# An antibody Fv against ferrous iron transport protein A

The starting design was an antibody Fv modelled against bacterial ferrous iron transport protein A. All structures and binding outcomes here were computed, not measured.

Target sequence: MSDQCHLACSLLELSPGQEGVVDTLEVEPEDNGRLLRLGLTPGRRITLMRKGHGCIISTAGARIAIDERLAAKIYIVREEEIRQ

Starting design: VH: QVQLVQSGAEVKKPGASVKVSCKASGYSFSYYGISWVRQAPGQGIEWMGWIIPKNGETNYAQKVQGRVTMTTDRSTSTAYMDLRSLRSDDTAVYYCARSALQRRSGGGYSVEILVWGQGTTVTVSS VL: DVVMTQSPLSLPVTLGQPASISCRSSQSLLSDNGNSLLNWFQQRPGQSPRRLIYKASERASGVPDRFSGSGSGTDFTLKISRVEAEDVGFYYCMQGLQSQLTFGGGTKVEIK

In silico complex, binder last:
């Protein structure tokens, strides 16, 4: 797959190994509270570790599993695009 | 909370210009494109263009090429759309929209419109 | 430019019954990663549009599960499984694959 997240995209558009910073959570209020309790707040750096039926991300030394529906709604911004 | 707040309604004569503003909040303004569209009374939606605040890159619809300029002020998180040489068929509601753009492997961008502003009515009449 | 054709243009529906809106593109909307970059927006009377469906079948946040999208390539469908009063308004498809973004002509949903 050659299309790439350059500036901003959801977790589903990342490839394993790519990093980003959480920007917005486009989720229902119930899910928002759960994600915030897991430390997925705007400004948080994350790394996509694995994709399958959902996403496994790394943040602050912890690994968190995010289902596919939810991953499509978490928007991140990418440090690599800043350098271009 | 992501929010796009547009400037108020405008009434213009043919030949004038209009500049619509769009103040964004609740997200990293520089990293998302701003798309501009319009909707004439009782009509569908027409794309006018987009701008990427981080680098100033623009893409304009061919119908308005040469008459439109899109700009941003990153320090105030505000986008602007300036439409010149107005005609009566420019009467419409103008929307700005937060957009995610992804660079395509074959060149250009694909675009996802995420959040819409409330709209700005521009009326052009003699 | 990619031409987006919606049908029907007007869709009177009975409350509680299903509704179906078709959108056809003049060119394939498949991206390199296999997604069809077809979007659906809802515009209720007097409001700005809101995102319903993206990538042909993904529901946006806050969109009830009675809305579903399907299709791939050039032929797409938006379905409302049980129409409710708040579903009245206009529905637009949009292709997001190519830089001259284009919208379908719209479908007016109204209660008969």
């Amino acid at each position: 797959m050659s299309d790439q997240c350059h500036l901003a995209c959801s977790l589903l558009e990342l490839s394993p190994g790519q990093e980003g910073v959480v920007d917005t959570l486009e989720v229902e209020p119930e899910d928002n509270g759960r994600l915030l309790r897991l430390g997925l707040t705007p400004g948080r750096r994350i790394t996509l570790m694995r994709k399958g039926h959902g996403c496994i991300i790394s943040t602050a030394g912890a690994r968190i599993a995010i289902d596919e529906r939810l991953a499509a709604k978490i928007y991140i911004v990418r440090e690599e695009e800043i350098r271009q | 909370q992501v929010q796009l707040v547009q400037s108020g309604a405008e009434v213009k004569k043919p030949g004038a210009s209009v500049k619509v503003s769009c103040k964004a909040s609740g997200y990293s303004f520089s990293y998302y494109g701003i798309s501009w569209v319009r909707q004439a009374p009782g009509q569908g939606i027409e794309w006018m263009g987009w701008i990427i605040p981080k680098n100033g890159e623009t893409n304009y619809a061919q119908k308005v090429q040469g008459r439109v300029t899109m700009t941003t002020d990153r320090s105030t998180s505000t986008a602007y759309m300036d439409l010149r040489s107005l005609r009566s068929d420019d009467t419409a509601v103008y929307y700005c929209a937060r957009s995610a753009l992804q660079r395509r492997s074959g060149g250009g961008y694909s675009v996802e419109i995420l959040v819409w502003g409330q709209g700005t009515t521009v009326t052009v009449s003699s | 430019d990619v031409v987006m054709t919606q049908s029907p243009l007007s869709l009177p529906v009975t409350l509680g019954q299903p509704a179906s809106i078709s959108c056809r593109s003049s060119q394939s909307l498949l991206s390199d990663n296999g997604n069809s970059l077809l979007n659906w927006f809802q515009q209720r009377p007097g409001q700005s549009p809101r995102r319903l469906i993206y990538k042909a079948s993904e529901r946006a946040s806050g969109v009830p599960d009675r809305f579903s999208g399907s299709g791939s390539g050039t032929d797409f469908t938006l379905k409302i499984s049980r129409v409710e009063a708040e579903d009245v308004g206009f529905y637009y498809c949009m292709q997001g694959l190519q830089s001259q973004l284009t919208f379908g002509g719209g479908t007016k949903v109204e209660i008969k």

Numbering runs sequentially along each chain. H: marks the binder's heavy chain and L: its light chain, while residues without a prefix belong to the target.

CDR-H1 lay against the target's strands, where H:Ser28 and H:Tyr32 hydrogen-bonded to Asp23 and H:Tyr31 rested on Leu7, Val77 and Ile82. CDR-H3 stretched from Thr24 and Glu26, held by H:Arg98, past Tyr75 to the N-terminal loop. In the light chain, L:Lys55 formed a salt bridge with Glu13, and L:Asp32 sat near Asp3.

Each trial was built on and compared with the best design so far, called the reference.

## Trial 1: L:D32S and L:E58I

Carrying L:D32S and L:E58I, the binder was predicted to interact more strongly than the starting design. In CDR-L1, L:Asp32 had placed a negative charge beside that of Asp3, whereas serine hydrogen-bonded to both the side chain and backbone of Asp3. L:Ile58 in CDR-L2 only brushed Arg69, Ala72 and Lys73, where glutamate had made no lasting contact. Relief of repulsion is the likelier explanation, although neither replacement was tested alone. Both entered the reference.

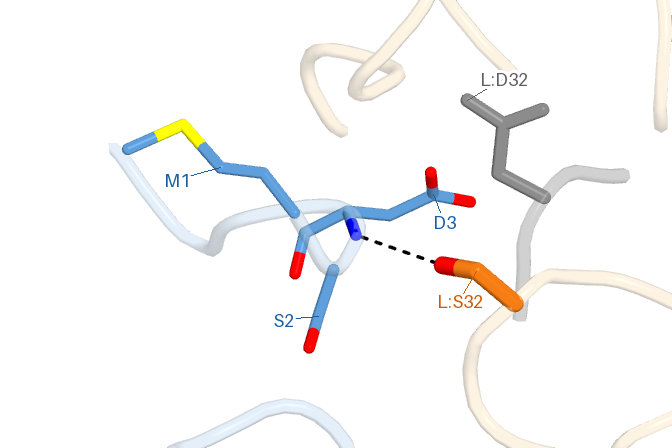
L:D32S beside Met1, Ser2 and Asp3, with the old side chain gray, the new one orange and target residues blue. Throughout, dashed lines are the polar contacts of just the one model drawn; the discussion ignores those that don't recur across predictions.

## Trial 2: H:A100L

Against the target, H:A100L left predicted binding about the same. This CDR-H3 alanine had scarcely reached Ala8 and Tyr75, while leucine packed against both and against Cys9. H:Tyr31 also gained contact with Glu79, but H:Glu112 lost its hydrogen bond to Tyr75, possibly cancelling the added packing. Alanine stayed.

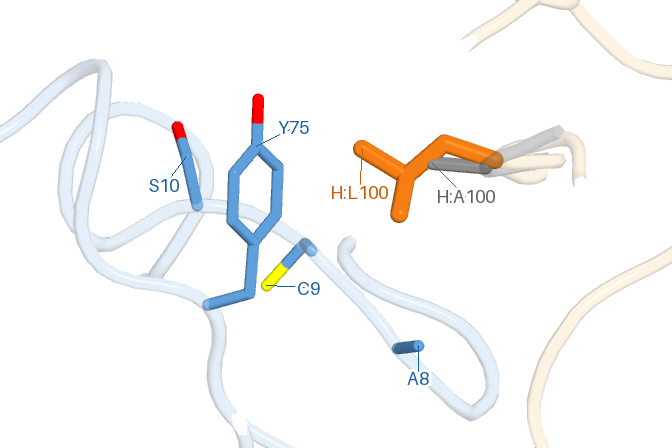
H:A100L with Ala8, Cys9, Ser10 and Tyr75.

## Trial 3: H:I52S, L:S31T, L:N35K and L:I58E

With H:I52S, L:S31T, L:N35K and L:I58E in place, the binder fell far below the reference in the predictions. L:Lys35 gained a salt bridge with Glu68, but L:Ser32, in the same loop, lost its hydrogen bonds to Asp3. H:Ser52 gave up isoleucine's light touch on Leu7, and the marginal contacts at L:31 and L:58 persisted. Disturbing the grip on Asp3 may have mattered, though no single replacement could be blamed. None was kept.

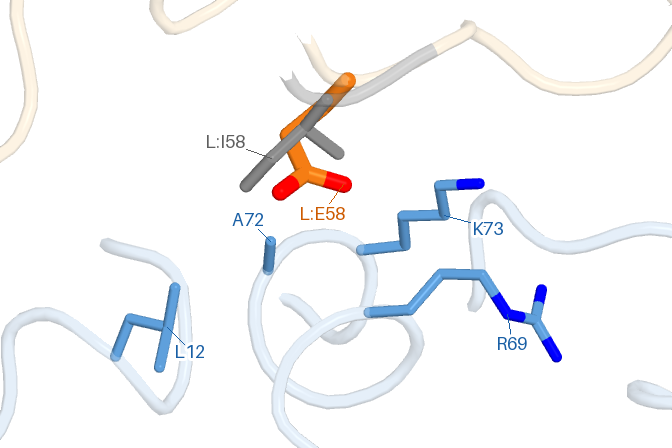
L:I58E near Leu12, Arg69, Ala72 and Lys73.

## Trial 4: L:Q98E

L:Q98E was probably a neutral change, according to the prediction. Neither glutamine nor glutamate at this CDR-L3 position made lasting contact with the target, so the added charge presumably had little to act on. The reference stood.

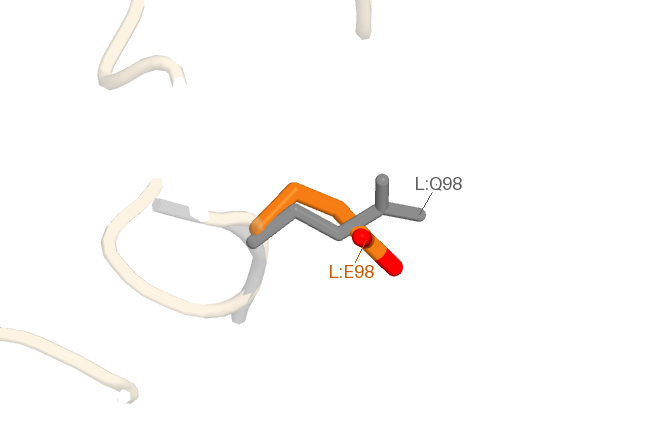
L:Q98E, with no target residue close enough to draw.

## Trial 5: H:Y27F and H:R104F

As a result of H:Y27F and H:R104F, predicted affinity decreased. H:Phe27 grazed Asp23 and Thr24 just as tyrosine had. H:Arg104 had lain against Asp3, a natural partner for a positive side chain, and phenylalanine lost that contact. Backbone hydrogen bonds from H:Arg103 to Gln4 and H:Ser105 to Asp3 also disappeared. H:Tyr31 traded Leu7 packing for a backbone bond with Ala8, while H:Ile52 settled on Leu7. The losses suggest that CDR-H3 had loosened from the N-terminal loop, and the pair was dropped.

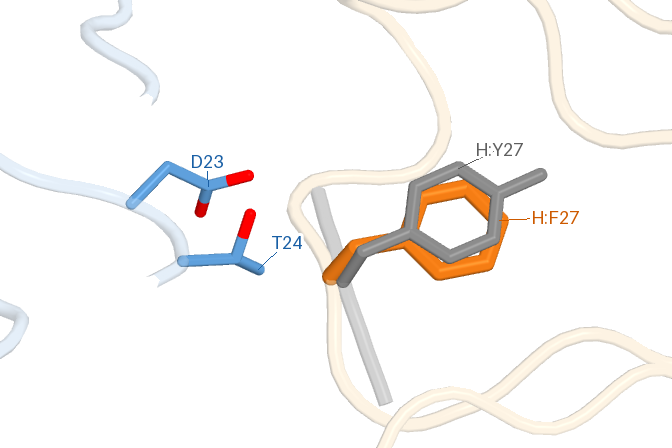
H:Y27F beside Asp23 and Thr24.

## Trial 6: H:Q102W

Carrying H:Q102W, the binder formed a stronger predicted interaction than the reference. Glutamine in this CDR-H3 position had touched Glu13 and hydrogen-bonded to the Ala8 backbone. Tryptophan packed on both Glu13 and Asp3 and hydrogen-bonded to Asp3 instead. Its broad ring and NH donor plausibly suited the space between these acidic residues. H:Arg104 came away from Asp3, and H:Ile52 gained packing on Leu7. This design became the reference.

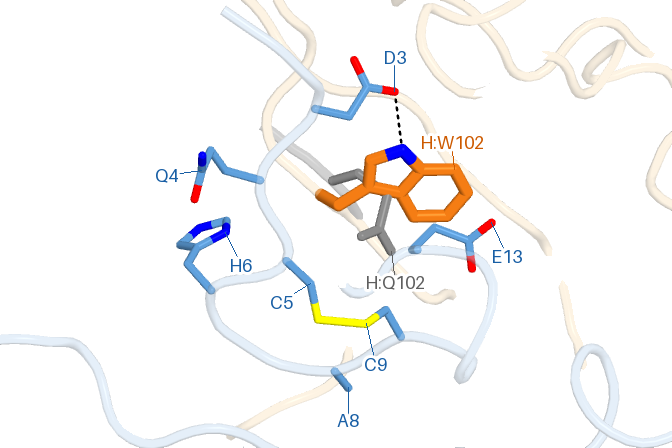
H:Q102W among Asp3, Gln4, His6, Ala8 and Glu13.

## Trial 7: H:S105K

H:S105K made for an essentially unchanged binder in the model. Lysine preserved the packing on Met1 and Ser2 and the backbone bond to Asp3, but lost serine's hydrogen bond to the Met1 backbone. L:Ser32 picked up contact with Ser2. The new charge found no salt bridge, and serine was retained.

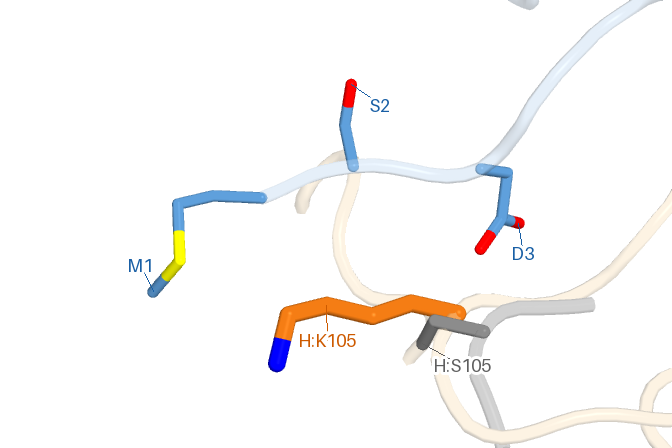
H:S105K beside Met1, Ser2 and Asp3.

## Trial 8: H:N55D

With H:N55D in place, the binder roughly matched the reference in predicted binding. This CDR-H2 position had no persistent target contact as either asparagine or aspartate, which probably explains its tolerance. The reference did not change.

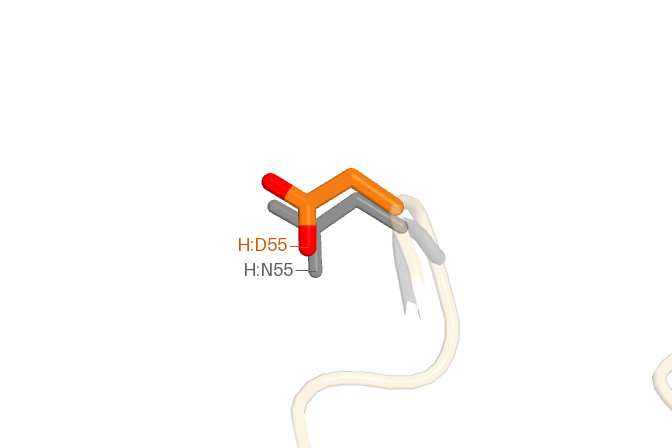
H:N55D, with no target residue within drawing range.

## Trial 9: H:N55D, H:S99I, H:A100I and H:W102Q

The combination of H:N55D, H:S99I, H:A100I and H:W102Q was predicted to give a better binder. H:Ile100 packed on Ala8, Cys9 and Tyr75, and the restored H:Gln102 lay against Asp3, Gln4 and Glu13 without tryptophan's hydrogen bond. H:Asp55 and H:Ile99 did not engage the target. H:Leu101 gained a backbone hydrogen bond with His6, H:Arg104 returned to Asp3, and H:Tyr32 reached Val77. The contacts of H:Ile52 with Leu7, H:Ser105 with Ser2 and H:Glu112 with Tyr75 were lost.

Leucine at H:100 had reached the same patch without benefit, so filling it was not a sufficient explanation. The adjacent β-branched isoleucines may have favored an extended CDR-H3 backbone suited to pairing with the target. All four replacements were carried forward.

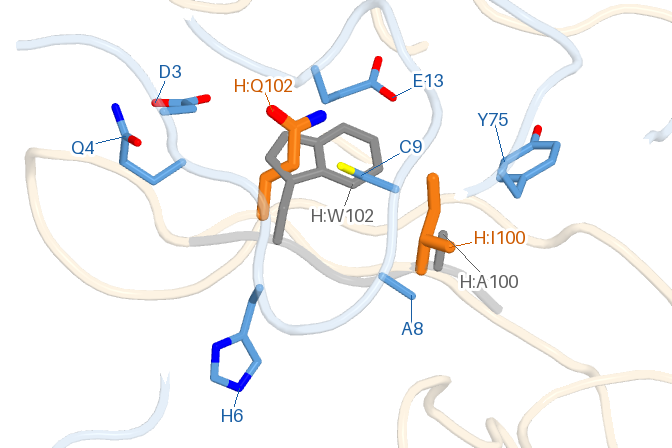
H:W102Q and H:A100I with Asp3, Gln4, Ala8, Cys9, Glu13 and Tyr75.

## Trial 10: H:Y27H

Following H:Y27H, computed affinity fell. Histidine formed a hydrogen bond to Asp23, which tyrosine had only skimmed. However, H:Ser28 lost its backbone bond to Asp23, and H:Arg98 lost both its hydrogen bond to Thr24 and its salt bridge with Glu26. The new bond apparently came at the expense of a more valuable network. Tyrosine remained.

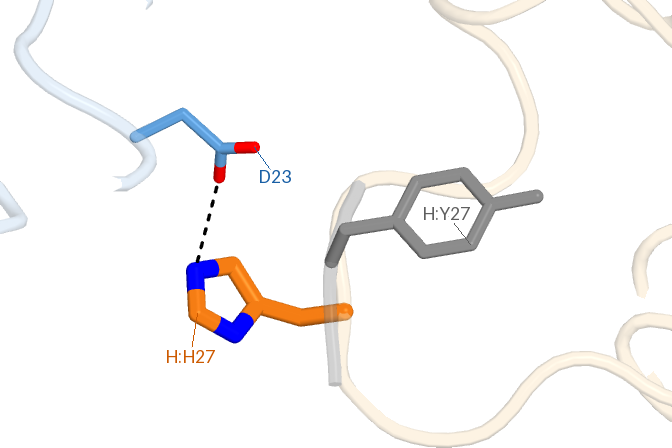
H:Y27H beside Asp23, with the old binder laid onto the new pose.

## Trial 11: H:R103K and L:L29V

Carrying H:R103K and L:L29V, the binder was predicted to interact about as strongly as the reference. H:Lys103 lost arginine's hydrogen bond to His6 but kept the backbone pairing with Gln4, suggesting that the side-chain bond was dispensable. L:29 stayed clear of the target throughout. Neither replacement was adopted.

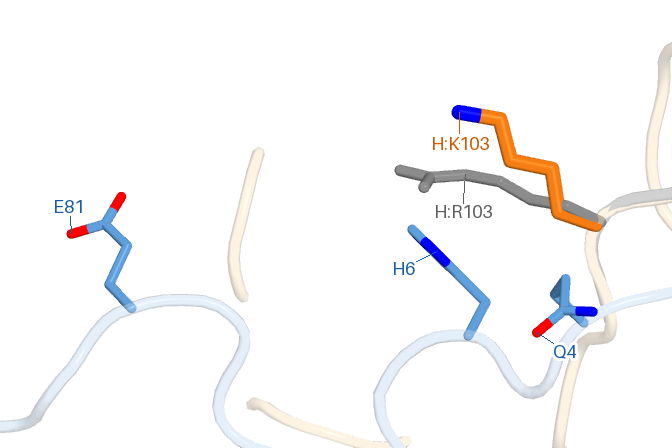
H:R103K with Gln4, His6 and Glu81.

## Trial 12: H:Y31K

Against the target, H:Y31K made for a weaker predicted binder. Tyrosine had covered Leu7, Val77 and Glu79. Lysine still touched Leu7 and Val77 and hydrogen-bonded to the Arg78 backbone, but left Glu79 despite its complementary charge. The H:Leu101 backbone bond with His6 and the H:Gln102 packing on Gln4 also went. The tyrosine ring may have helped seat the neighboring CDR-H3, and it was kept.

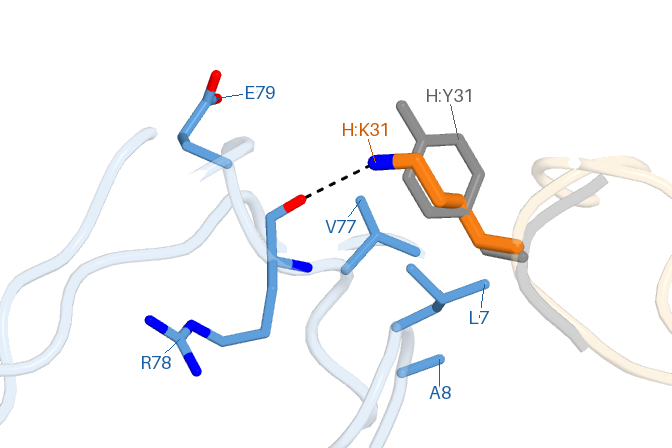
H:Y31K with Leu7, Val77, Arg78 and Glu79.

## Trial 13: H:Y27L, H:Y31H, H:R104M and L:N33R

With H:Y27L, H:Y31H, H:R104M and L:N33R in place, the binder was predicted to underperform the reference by a wide margin. L:Arg33 turned a glancing contact into a salt bridge with Asp3 and hydrogen bonds to the Asp3 and Glu13 backbones. H:Met104 stayed on Asp3, H:Leu27 grazed only Asp23, and H:His31 exchanged Glu79 for the Arg78 backbone. H:Arg98 released Thr24 and Glu26, and H:Leu101 released His6. These losses echoed trials 10 and 12, pointing to the tyrosine replacements without isolating them. The set was discarded.

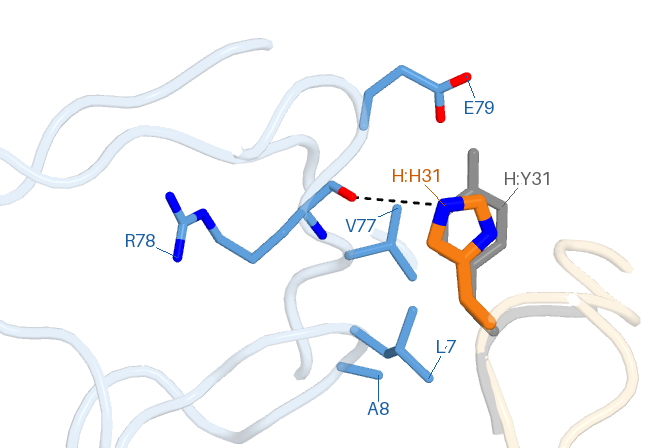
H:Y31H with Leu7, Val77, Arg78 and Glu79.

## Trial 14: H:Q102M and H:R103E

H:Q102M with H:R103E was probably neutral for predicted binding. Methionine kept glutamine's contacts and added Cys5. Glutamate preserved the backbone pairing with Gln4, and both hydrogen-bonded to and packed on His6. L:Asn33 gained a bond to the Asp3 backbone. Tolerance of this charge reversal suggests that H:103 contributed mainly through its backbone. The reference was retained.

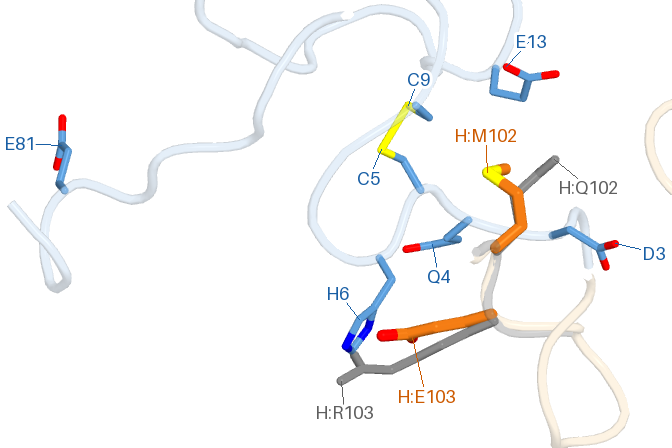
H:Q102M and H:R103E with Asp3, Gln4, Cys5, His6 and Glu13.

## Trial 15: H:Y31W, H:L114M, L:K55Y and L:S61Y

As a result of H:Y31W, H:L114M, L:K55Y and L:S61Y, predicted affinity dropped sharply. H:Trp31 kept Leu7 and Val77 but reached Ile82 instead of Glu79, and H:Met114 stayed on Tyr75. L:Tyr55 replaced the Glu13 salt bridge with packing and a hydrogen bond. L:Tyr61 spread over Glu26, Val27 and Glu28 but lost serine's bond to the Val27 backbone.

L:Asn33 gained hydrogen bonds to Asp3 and Glu13, as did L:Asn35 to Glu13, while H:Leu101 lost His6 and H:Gln102 lost Gln4. The added bulk apparently did not repay the lost polar anchors, and none of the replacements was kept.

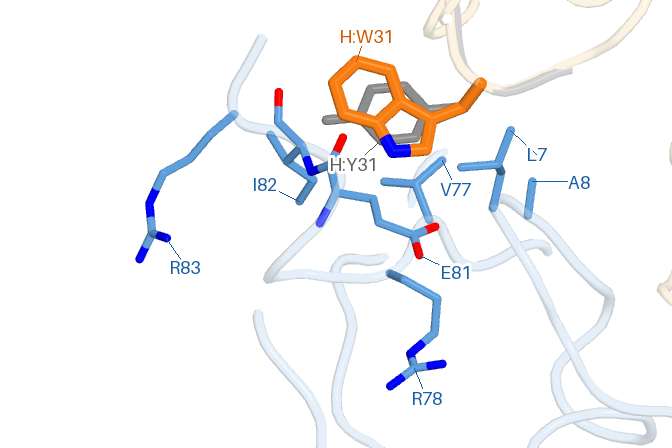
H:Y31W with Leu7, Val77, Arg78 and Ile82.

## The best design and what the target favors

The best design came from trial 9 and differed from the start by H:N55D, H:S99I, H:A100I, L:D32S and L:E58I. It was predicted to bind far better than the start, with a confidently modelled interface.

Final design: VH: QVQLVQSGAEVKKPGASVKVSCKASGYSFSYYGISWVRQAPGQGIEWMGWIIPKDGETNYAQKVQGRVTMTTDRSTSTAYMDLRSLRSDDTAVYYCARIILQRRSGGGYSVEILVWGQGTTVTVSS VL: DVVMTQSPLSLPVTLGQPASISCRSSQSLLSSNGNSLLNWFQQRPGQSPRRLIYKASIRASGVPDRFSGSGSGTDFTLKISRVEAEDVGFYYCMQGLQSQLTFGGGTKVEIK

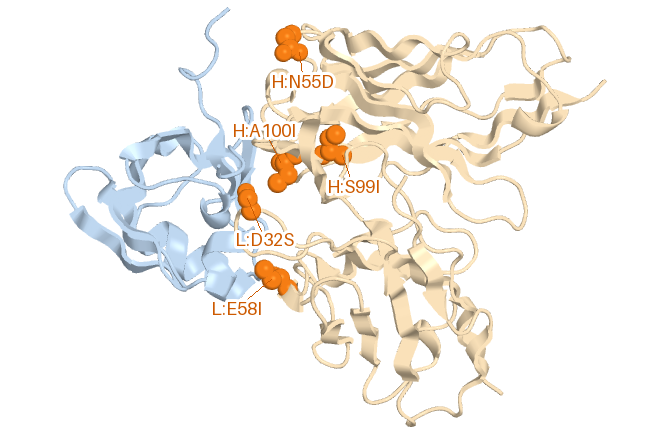
The final complex, with the target pale blue, the binder pale orange and side chains that differ from the start as orange spheres.

The predictions favored a CDR-H3 that paired its backbone with Gln4 and His6 through H:103 and H:101. The best design also had isoleucines at H:99 and H:100, the latter packing on Ala8, Cys9 and Tyr75, though their separate contributions remained unknown. At H:102, tryptophan helped in one setting, while glutamine or methionine served in the final loop. Near Asp3, a small neutral hydrogen-bonding residue at L:32 appeared preferable to an acid.

The models also favored keeping H:Tyr31 over Leu7 and Val77, and H:Tyr27 beside the polar network linking H:Ser28, H:Tyr32 and H:Arg98 to Asp23, Thr24 and Glu26. Every trial replacing either H:Tyr27 or H:Tyr31 fared worse, although most included other replacements. More tentatively, they supported a positive charge at L:55 for Glu13 and a small hydroxyl at L:61 for the Val27 backbone. Single replacements away from the target brought no predicted gain, and new hydrogen bonds or salt bridges were best avoided when they came at the cost of these established contacts.